# Side-chain changes in a minibinder against a Cyclobacteriaceae Hpt domain-containing protein

The starting design is a 73-residue minibinder that lays two helices and their connecting loop across a mostly helical face of the target, an Hpt domain-containing protein from Cyclobacteriaceae. All structures and binding outcomes here are computed predictions, with no experimental measurement behind them.

Target sequence: MYQFISESSIYQYFGEDDPDMIREMIQIILDTNIHDLQELPLFYQENDFLTIKKRCHKAKPSMSYIGAVKTRKLLEEIEENLESSQALNEKLQAQLVSIKQELGDFLETVSK

Starting design: LKEQKEETKRQIRAVFRAKNAVPVDNDIDGKETKETKEAKAEEAYAMIDAYDAEFVTLVARLNALTALEKALQ

Here is the predicted structure of the unmutated complex.
């Protein structure tokens, strides 16, 4: 049982009968969307709110695909409050650590 | 039917990769105007939204093909 991701959502979007597809799609999410969001503190330091908004927008659908509805909502709040979203980003970074662990754990169950 | 499912899976992978290849970083040298940066952002959002809409359509097609395959057993 996961805190953020949903197995049923992952199976629904990526196909419960295709472990190779699930693994490939989750790895793309880890390498692009999660990575992009983990870099957000760099852009807060530079006040580059346009990059923050674009990265949040790009990652939001992937949060739905893995069932991370709390994280998707947090991204929406960040996009709506960019210049005042520092505390929201701190919350996001904590959630991303958990999501990354949960996706790794889920991939271990699929690999067999 | 099996070939149709495999083609749909190929399309899903391609669309997801294309969506994630859309550039989202700002110009490094910083010479673009604010209006140009905002126009590029609007274009990127539109491309991302179009890919996500296509992704959802393809997933629905794959699910329908899977349901048909199960019904023919």
């Amino acid at each position: 049982m996961y805190q953020f991701i949903s197995e049923s959502s992952i199976y629904q979007y990526f196909g419960e009968d295709d472990p190779d597809m699930i693994r490939e799609m989750i790895q793309i999410i880890l390498d692009t969307n999660i990575h992009d969001l983990q870099e957000l503190p760099l852009f807060y330091q530079e006040n580059d709110f346009l990059t923050i908004k674009k990265r949040c927008h790009k990652a939001k659908p992937s949060m739905s695909y893995i069932g991370a509805v709390k994280t998707r909502k947090l991204l929406e709040e960040i996009e709506e409050n960019l210049e005042s979203s520092q505390a929201l980003n701190e919350k996001l970074q904590a959630q991303l650590v958990s999501i990354k662990q949960e996706l790794g754990d889920f991939l271990e169950t699929v690999s067999k | 039917l099996k070939e149709q499912k495999e083609e749909t899976k190929r399309q899903i992978r391609a669309v997801f990769r294309a969506k994630n290849a859309v550039p989202v970083d700002n110009d490094i040298d910083g010479k673009e105007t604010k209006e140009t940066k905002e126009a590029k952002a609007e274009e990127a959002y539109a491309m991302i939204d179009a890919y996500d809409a296509e992704f959802v359509t393809l997933v629905a097609r794959l699910n329908a093909l899977t349901a048909l395959e199960k019904a023919l057993q």

On binder helix 1, F16 sits among target M25, I28, I29 and Y65, while basic side chains pair with target D17, D18 and E24. The loop follows target K54, R55 and K58, and helix 2 crosses target H57, P61 and Y65. Each step modifies the parent, the best design so far.

## Step 1: V24R/F55W

V24R/F55W makes the modelled interaction much weaker, and the parent stays. Binder R24 gains a salt bridge to target D36 but gives up valine's packing against target K54 and K58, and nearby binder N26 loses hydrogen bonds. Binder W55 adds contact with target Y13. A disturbed loop may be responsible, although neither change is tested alone.

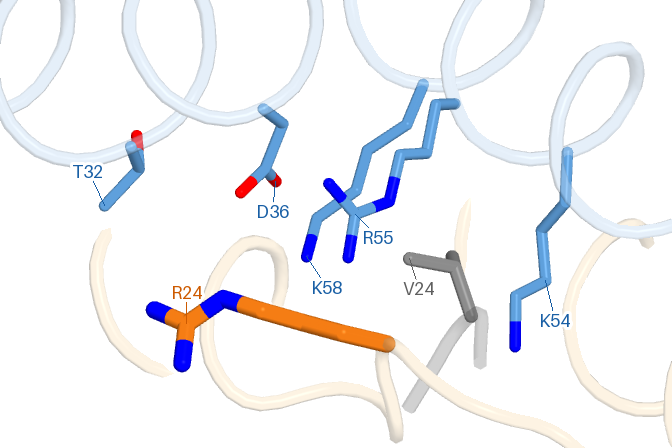
V24R beside target D36, K54 and K58, with the old side chain gray, the new one orange and target residues blue. These views use one predicted model apiece and draw its polar contacts as dashes; the text follows the consensus of the predictions, so the two can differ.

## Step 2: N20M/I28K

With N20M/I28K the modelled interaction gets stronger, and both changes are carried forward. Binder N20 hydrogen-bonds to target T32 and N33; methionine instead rests against them and reaches target I28, plausibly extending the hydrophobic patch around binder F16. Binder position 28 makes no lasting contact before or after, but an indirect contribution remains possible.

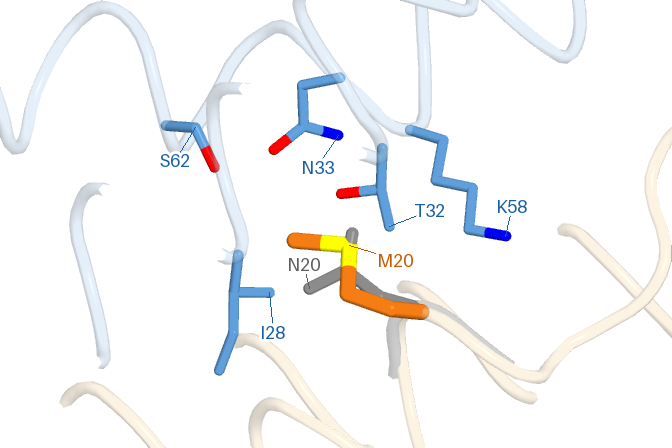
N20M among target I28, T32, N33 and K58.

## Step 3: A41W

A41W weakens the modelled interaction and is dropped. Tryptophan keeps alanine's contacts with target L50 and K54 and adds target K53, which binder Y45 no longer touches. The large ring may compete with its neighbour for the same surface.

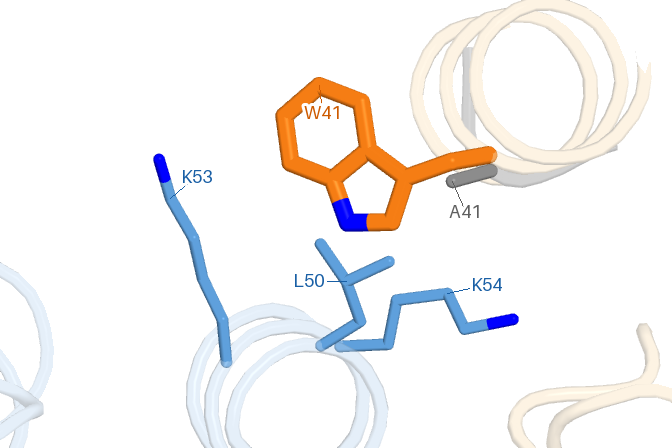
A41W beside target L50, K53 and K54.

## Step 4: M20R/N63H

M20R/N63H gives a weaker modelled interaction, so the parent is retained. Binder R20 still touches target T32 but loses methionine's contacts with target I28 and N33. Binder H63 hydrogen-bonds to the backbone of target Q12, which asparagine only grazes. The lost packing at position 20 may outweigh that gain.

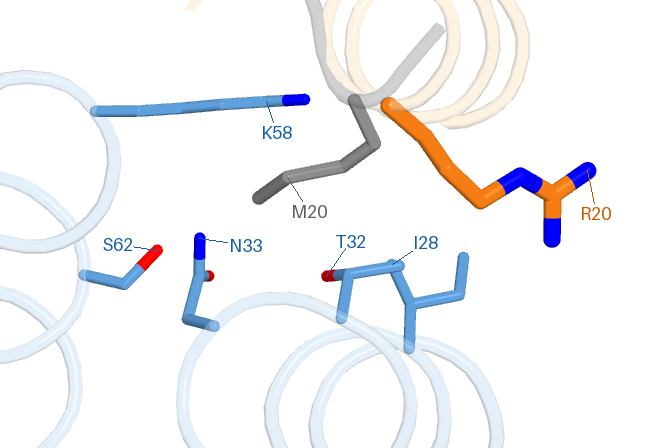
M20R near target I28, T32, N33 and K58.

## Step 5: K9Y/V22D

After K9Y/V22D the modelled interaction is weaker, and neither change is kept. Binder Y9 lies against target D18 and M21 but cannot replace lysine's salt bridge to D18. Binder D22 preserves the backbone hydrogen bond to target K58. Losing the charge pair is a plausible cause, though the aspartate may also cost something.

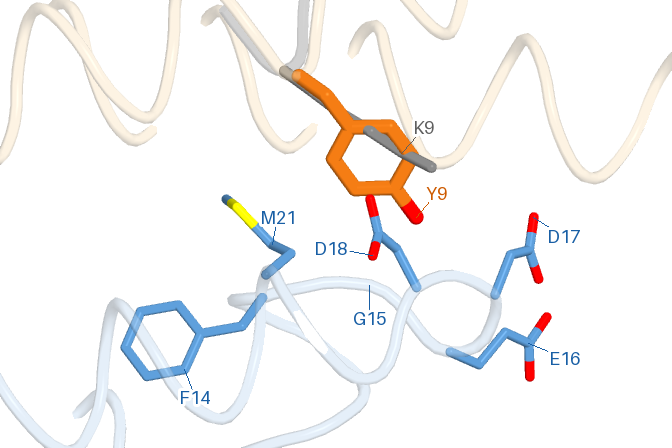
K9Y near target D17, D18 and M21.

## Step 6: R13N

R13N leaves the modelled interaction weaker and is set aside. Arginine lies along target M21 and forms a salt bridge with target E24; asparagine offers a hydrogen bond to E24 and contact with target M25. This acidic edge appears to favor a long, positive side chain.

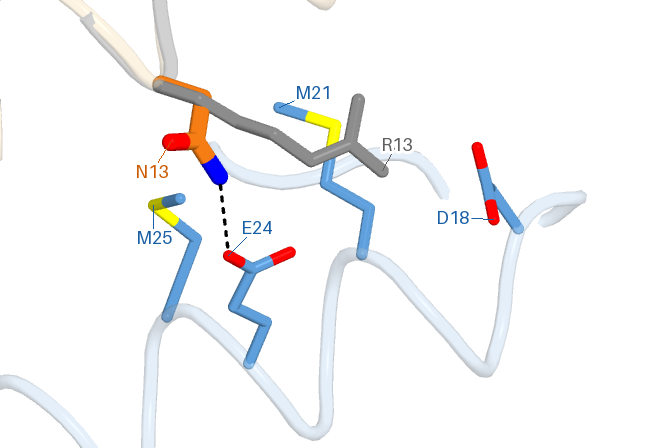
R13N beside target M21, E24 and M25.

## Step 7: Y45N/A46S

Y45N/A46S leaves the modelled interaction about the same, and the parent stays. Binder N45 retains contact with target H57 but loses tyrosine's reach to target K53 and K54, while binder position 46 remains off the interface. The ring's extra contacts seem to contribute little.

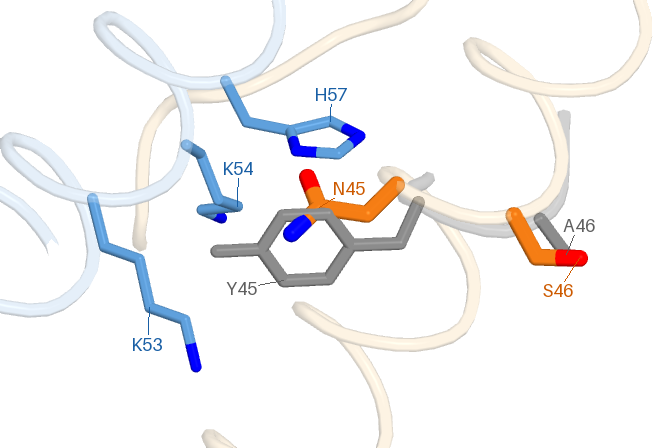
Y45N/A46S with target K53, K54 and H57.

## Step 8: Y45H

With Y45H the modelled interaction is essentially unchanged, so tyrosine is retained. Histidine touches and hydrogen-bonds to target H57 while giving up target K53 and K54. Those lysine contacts again look dispensable, and the new bond brings no evident net gain.

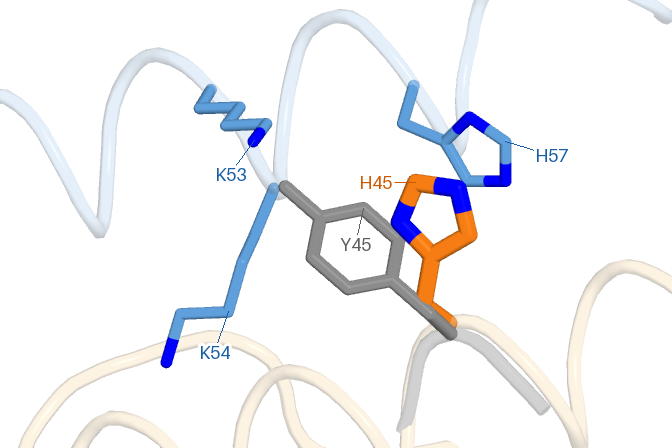
Y45H beside target K53, K54 and H57.

## Step 9: K70E

K70E makes little difference to the modelled interaction and is not adopted. The charge reversal removes a salt bridge to target E16 and leaves no stable contact, suggesting that this pair near the binder's end matters little.

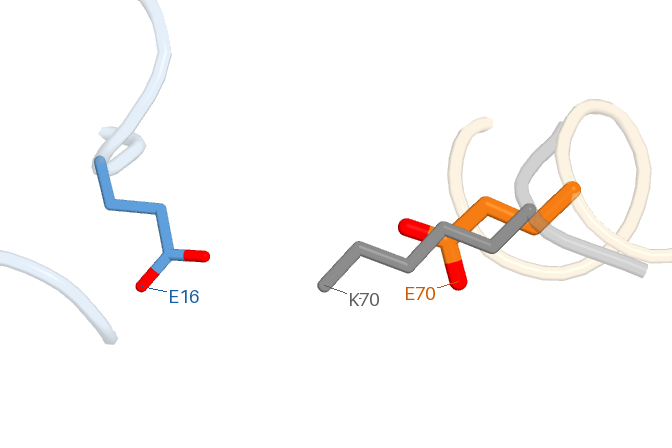
K70E with target E16.

## Step 10: E6R/Y45V

E6R/Y45V strengthens the modelled interaction and becomes the parent. Binder R6 has no persistent partner, but it replaces a negative charge close to target D18. Binder V45 keeps only the contact with target H57. Since other replacements of Y45 are roughly neutral, relief of repulsion is a reasonable explanation, though valine's share cannot be separated.

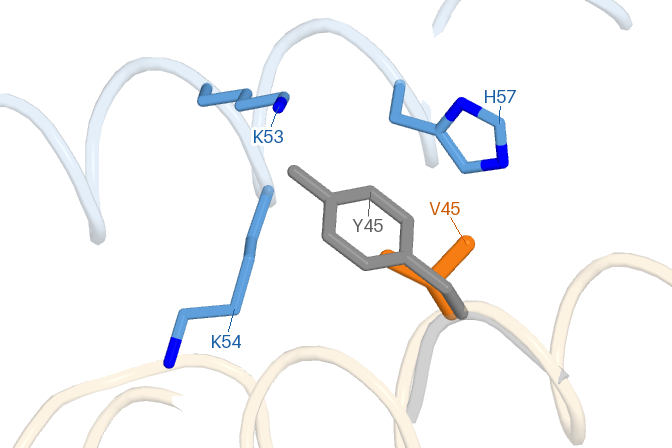
Y45V beside target K53, K54 and H57.

## Step 11: D25I/N26Q

Under D25I/N26Q the modelled interaction holds about level, and the parent stands. Binder position 25 trades its salt bridge with target R55 for contact with target F43. Binder Q26 still hydrogen-bonds to target T51 and K54, but only rests against target D48 and L50. Gains and losses may cancel.

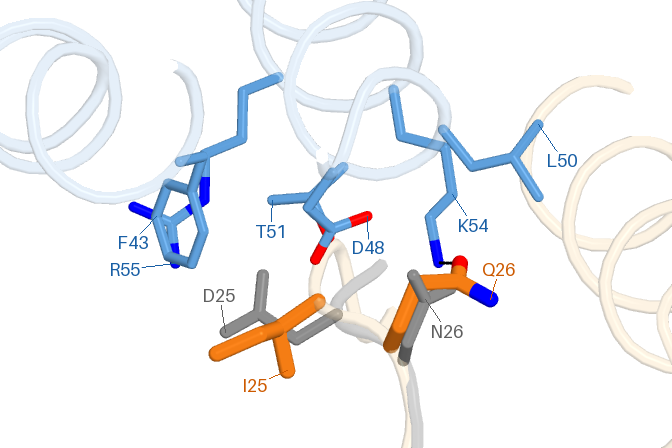
D25I/N26Q among target F43, D48, T51, K54 and R55.

## Step 12: F16W

F16W yields a modelled interaction of similar strength and is not carried forward. Tryptophan keeps phenylalanine's partners, adding target F14 and a hydrogen bond to the backbone of target M25. Binder R17 and F55 lose some packing, so the site seems to accept a larger ring at its neighbours' expense.

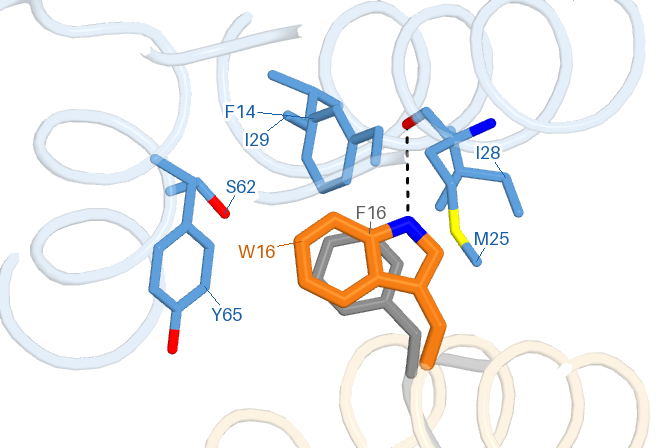
F16W among target F14, M25, I28, I29 and Y65.

## Step 13: K19M

With K19M the modelled interaction becomes stronger, giving a new parent. Lysine's contacts with target K58 give way to methionine lying against target P61, and neighbouring helix 1 residues gain packing. The benefit may come both from nonpolar contact and from removing a positive charge beside a target lysine.

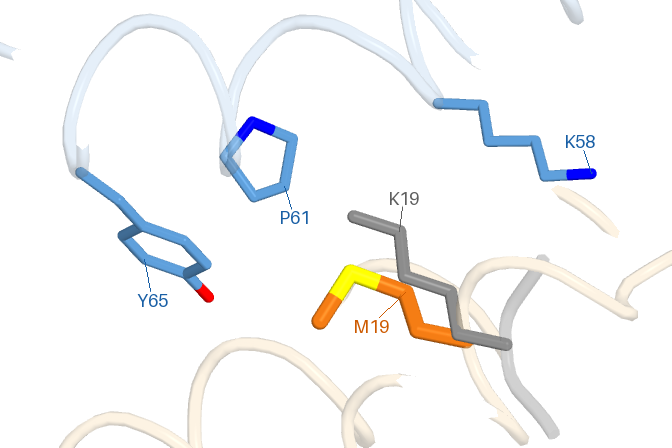
K19M near target K58, P61 and Y65.

## Step 14: F16I/I48H

F16I/I48H produces a weaker modelled interaction and is discarded. Binder I16 touches target M25 and I28 but no longer reaches I29 or Y65. Binder H48 keeps target K58 while losing H57 and P61. Both changes thin the central packing, and either could explain the result.

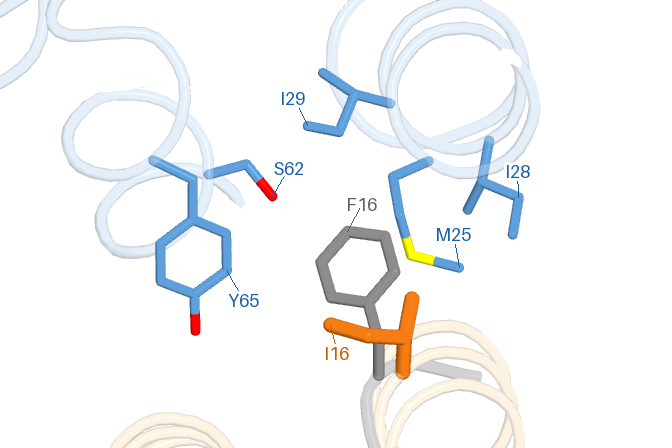
F16I with target M25, I28, I29 and Y65.

## Step 15: V24Y/D52W

V24Y/D52W sharply weakens the modelled interaction, leaving the parent in place. Binder Y24 keeps valine's contacts and hydrogen-bonds to target D36, but binder D25 loses its salt bridge to target R55. Binder W52 touches target P61 and Y65 without aspartate's hydrogen bond to Y65. Added bulk may strain the fit, though the contacts do not fully explain so large a drop.

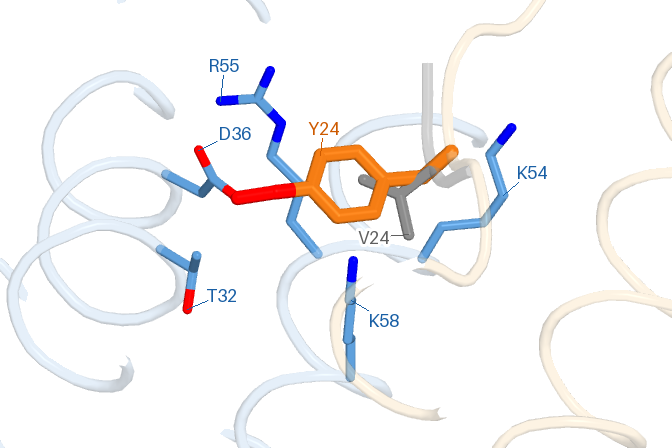
V24Y beside target D36, K54, R55 and K58.

## Step 16: I48V

After I48V the modelled interaction is much as before, and isoleucine stays. Valine still reaches target H57, K58 and P61, so a slightly smaller branched side chain appears sufficient.

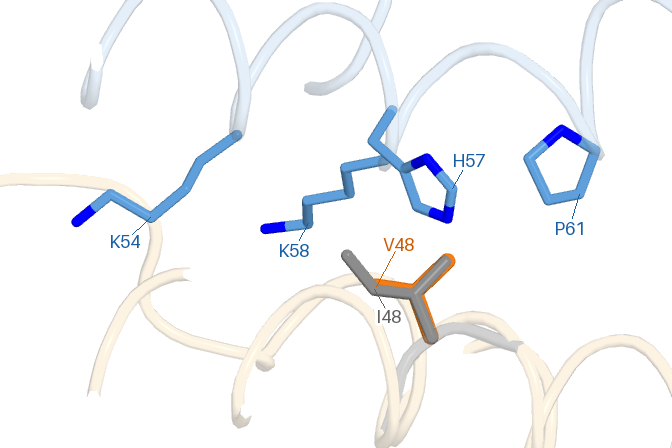
I48V beside target H57, K58 and P61.

## Final design: E6R/K19M/N20M/I28K/Y45V

The best design overall comes from step 13. Its modelled interaction is much stronger than that of the starting design, and its interface is predicted with confidence.

Final sequence: LKEQKRETKRQIRAVFRAMMAVPVDNDKDGKETKETKEAKAEEAVAMIDAYDAEFVTLVARLNALTALEKALQ

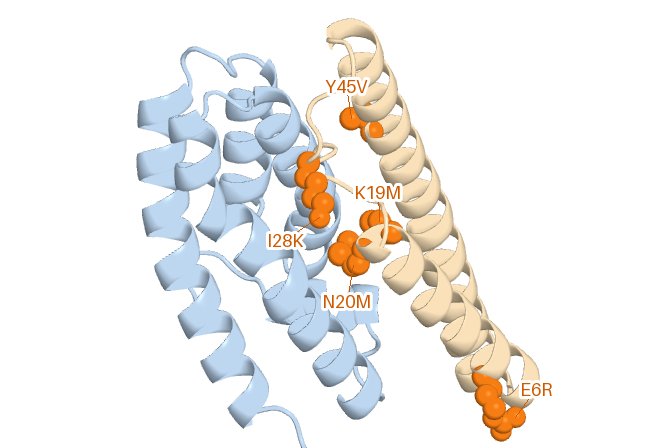
The final complex, with the target pale blue, the binder pale orange and side chains that differ from the start as orange spheres.

## What the target wants from a binder

At the centre, the predictions favor nonpolar packing. Binder position 16 takes an aromatic ring, F or W, against target M25, I28, I29 and Y65. Methionine is preferred to lysine at 19, and the best design also has methionine at 20. Either I or V at 48 covers target H57, K58 and P61.

Facing target D18 and E24, the predictions favor a basic helix 1. The case is clearest for binder R13, since the evidence for K9 and R6 comes from paired changes. Binder position 45 needs no aromatic ring, and position 70 tolerates charge reversal.

The predictions disfavor tryptophan at binder position 41 and, with the uncertainty of paired changes, arginine at 20 and bulky residues at 24. They support keeping the compact V24 in the loop, along with binder D52 and F55 beside target Y65. An added hydrogen bond or salt bridge does not by itself mean stronger predicted binding, particularly when existing packing is lost.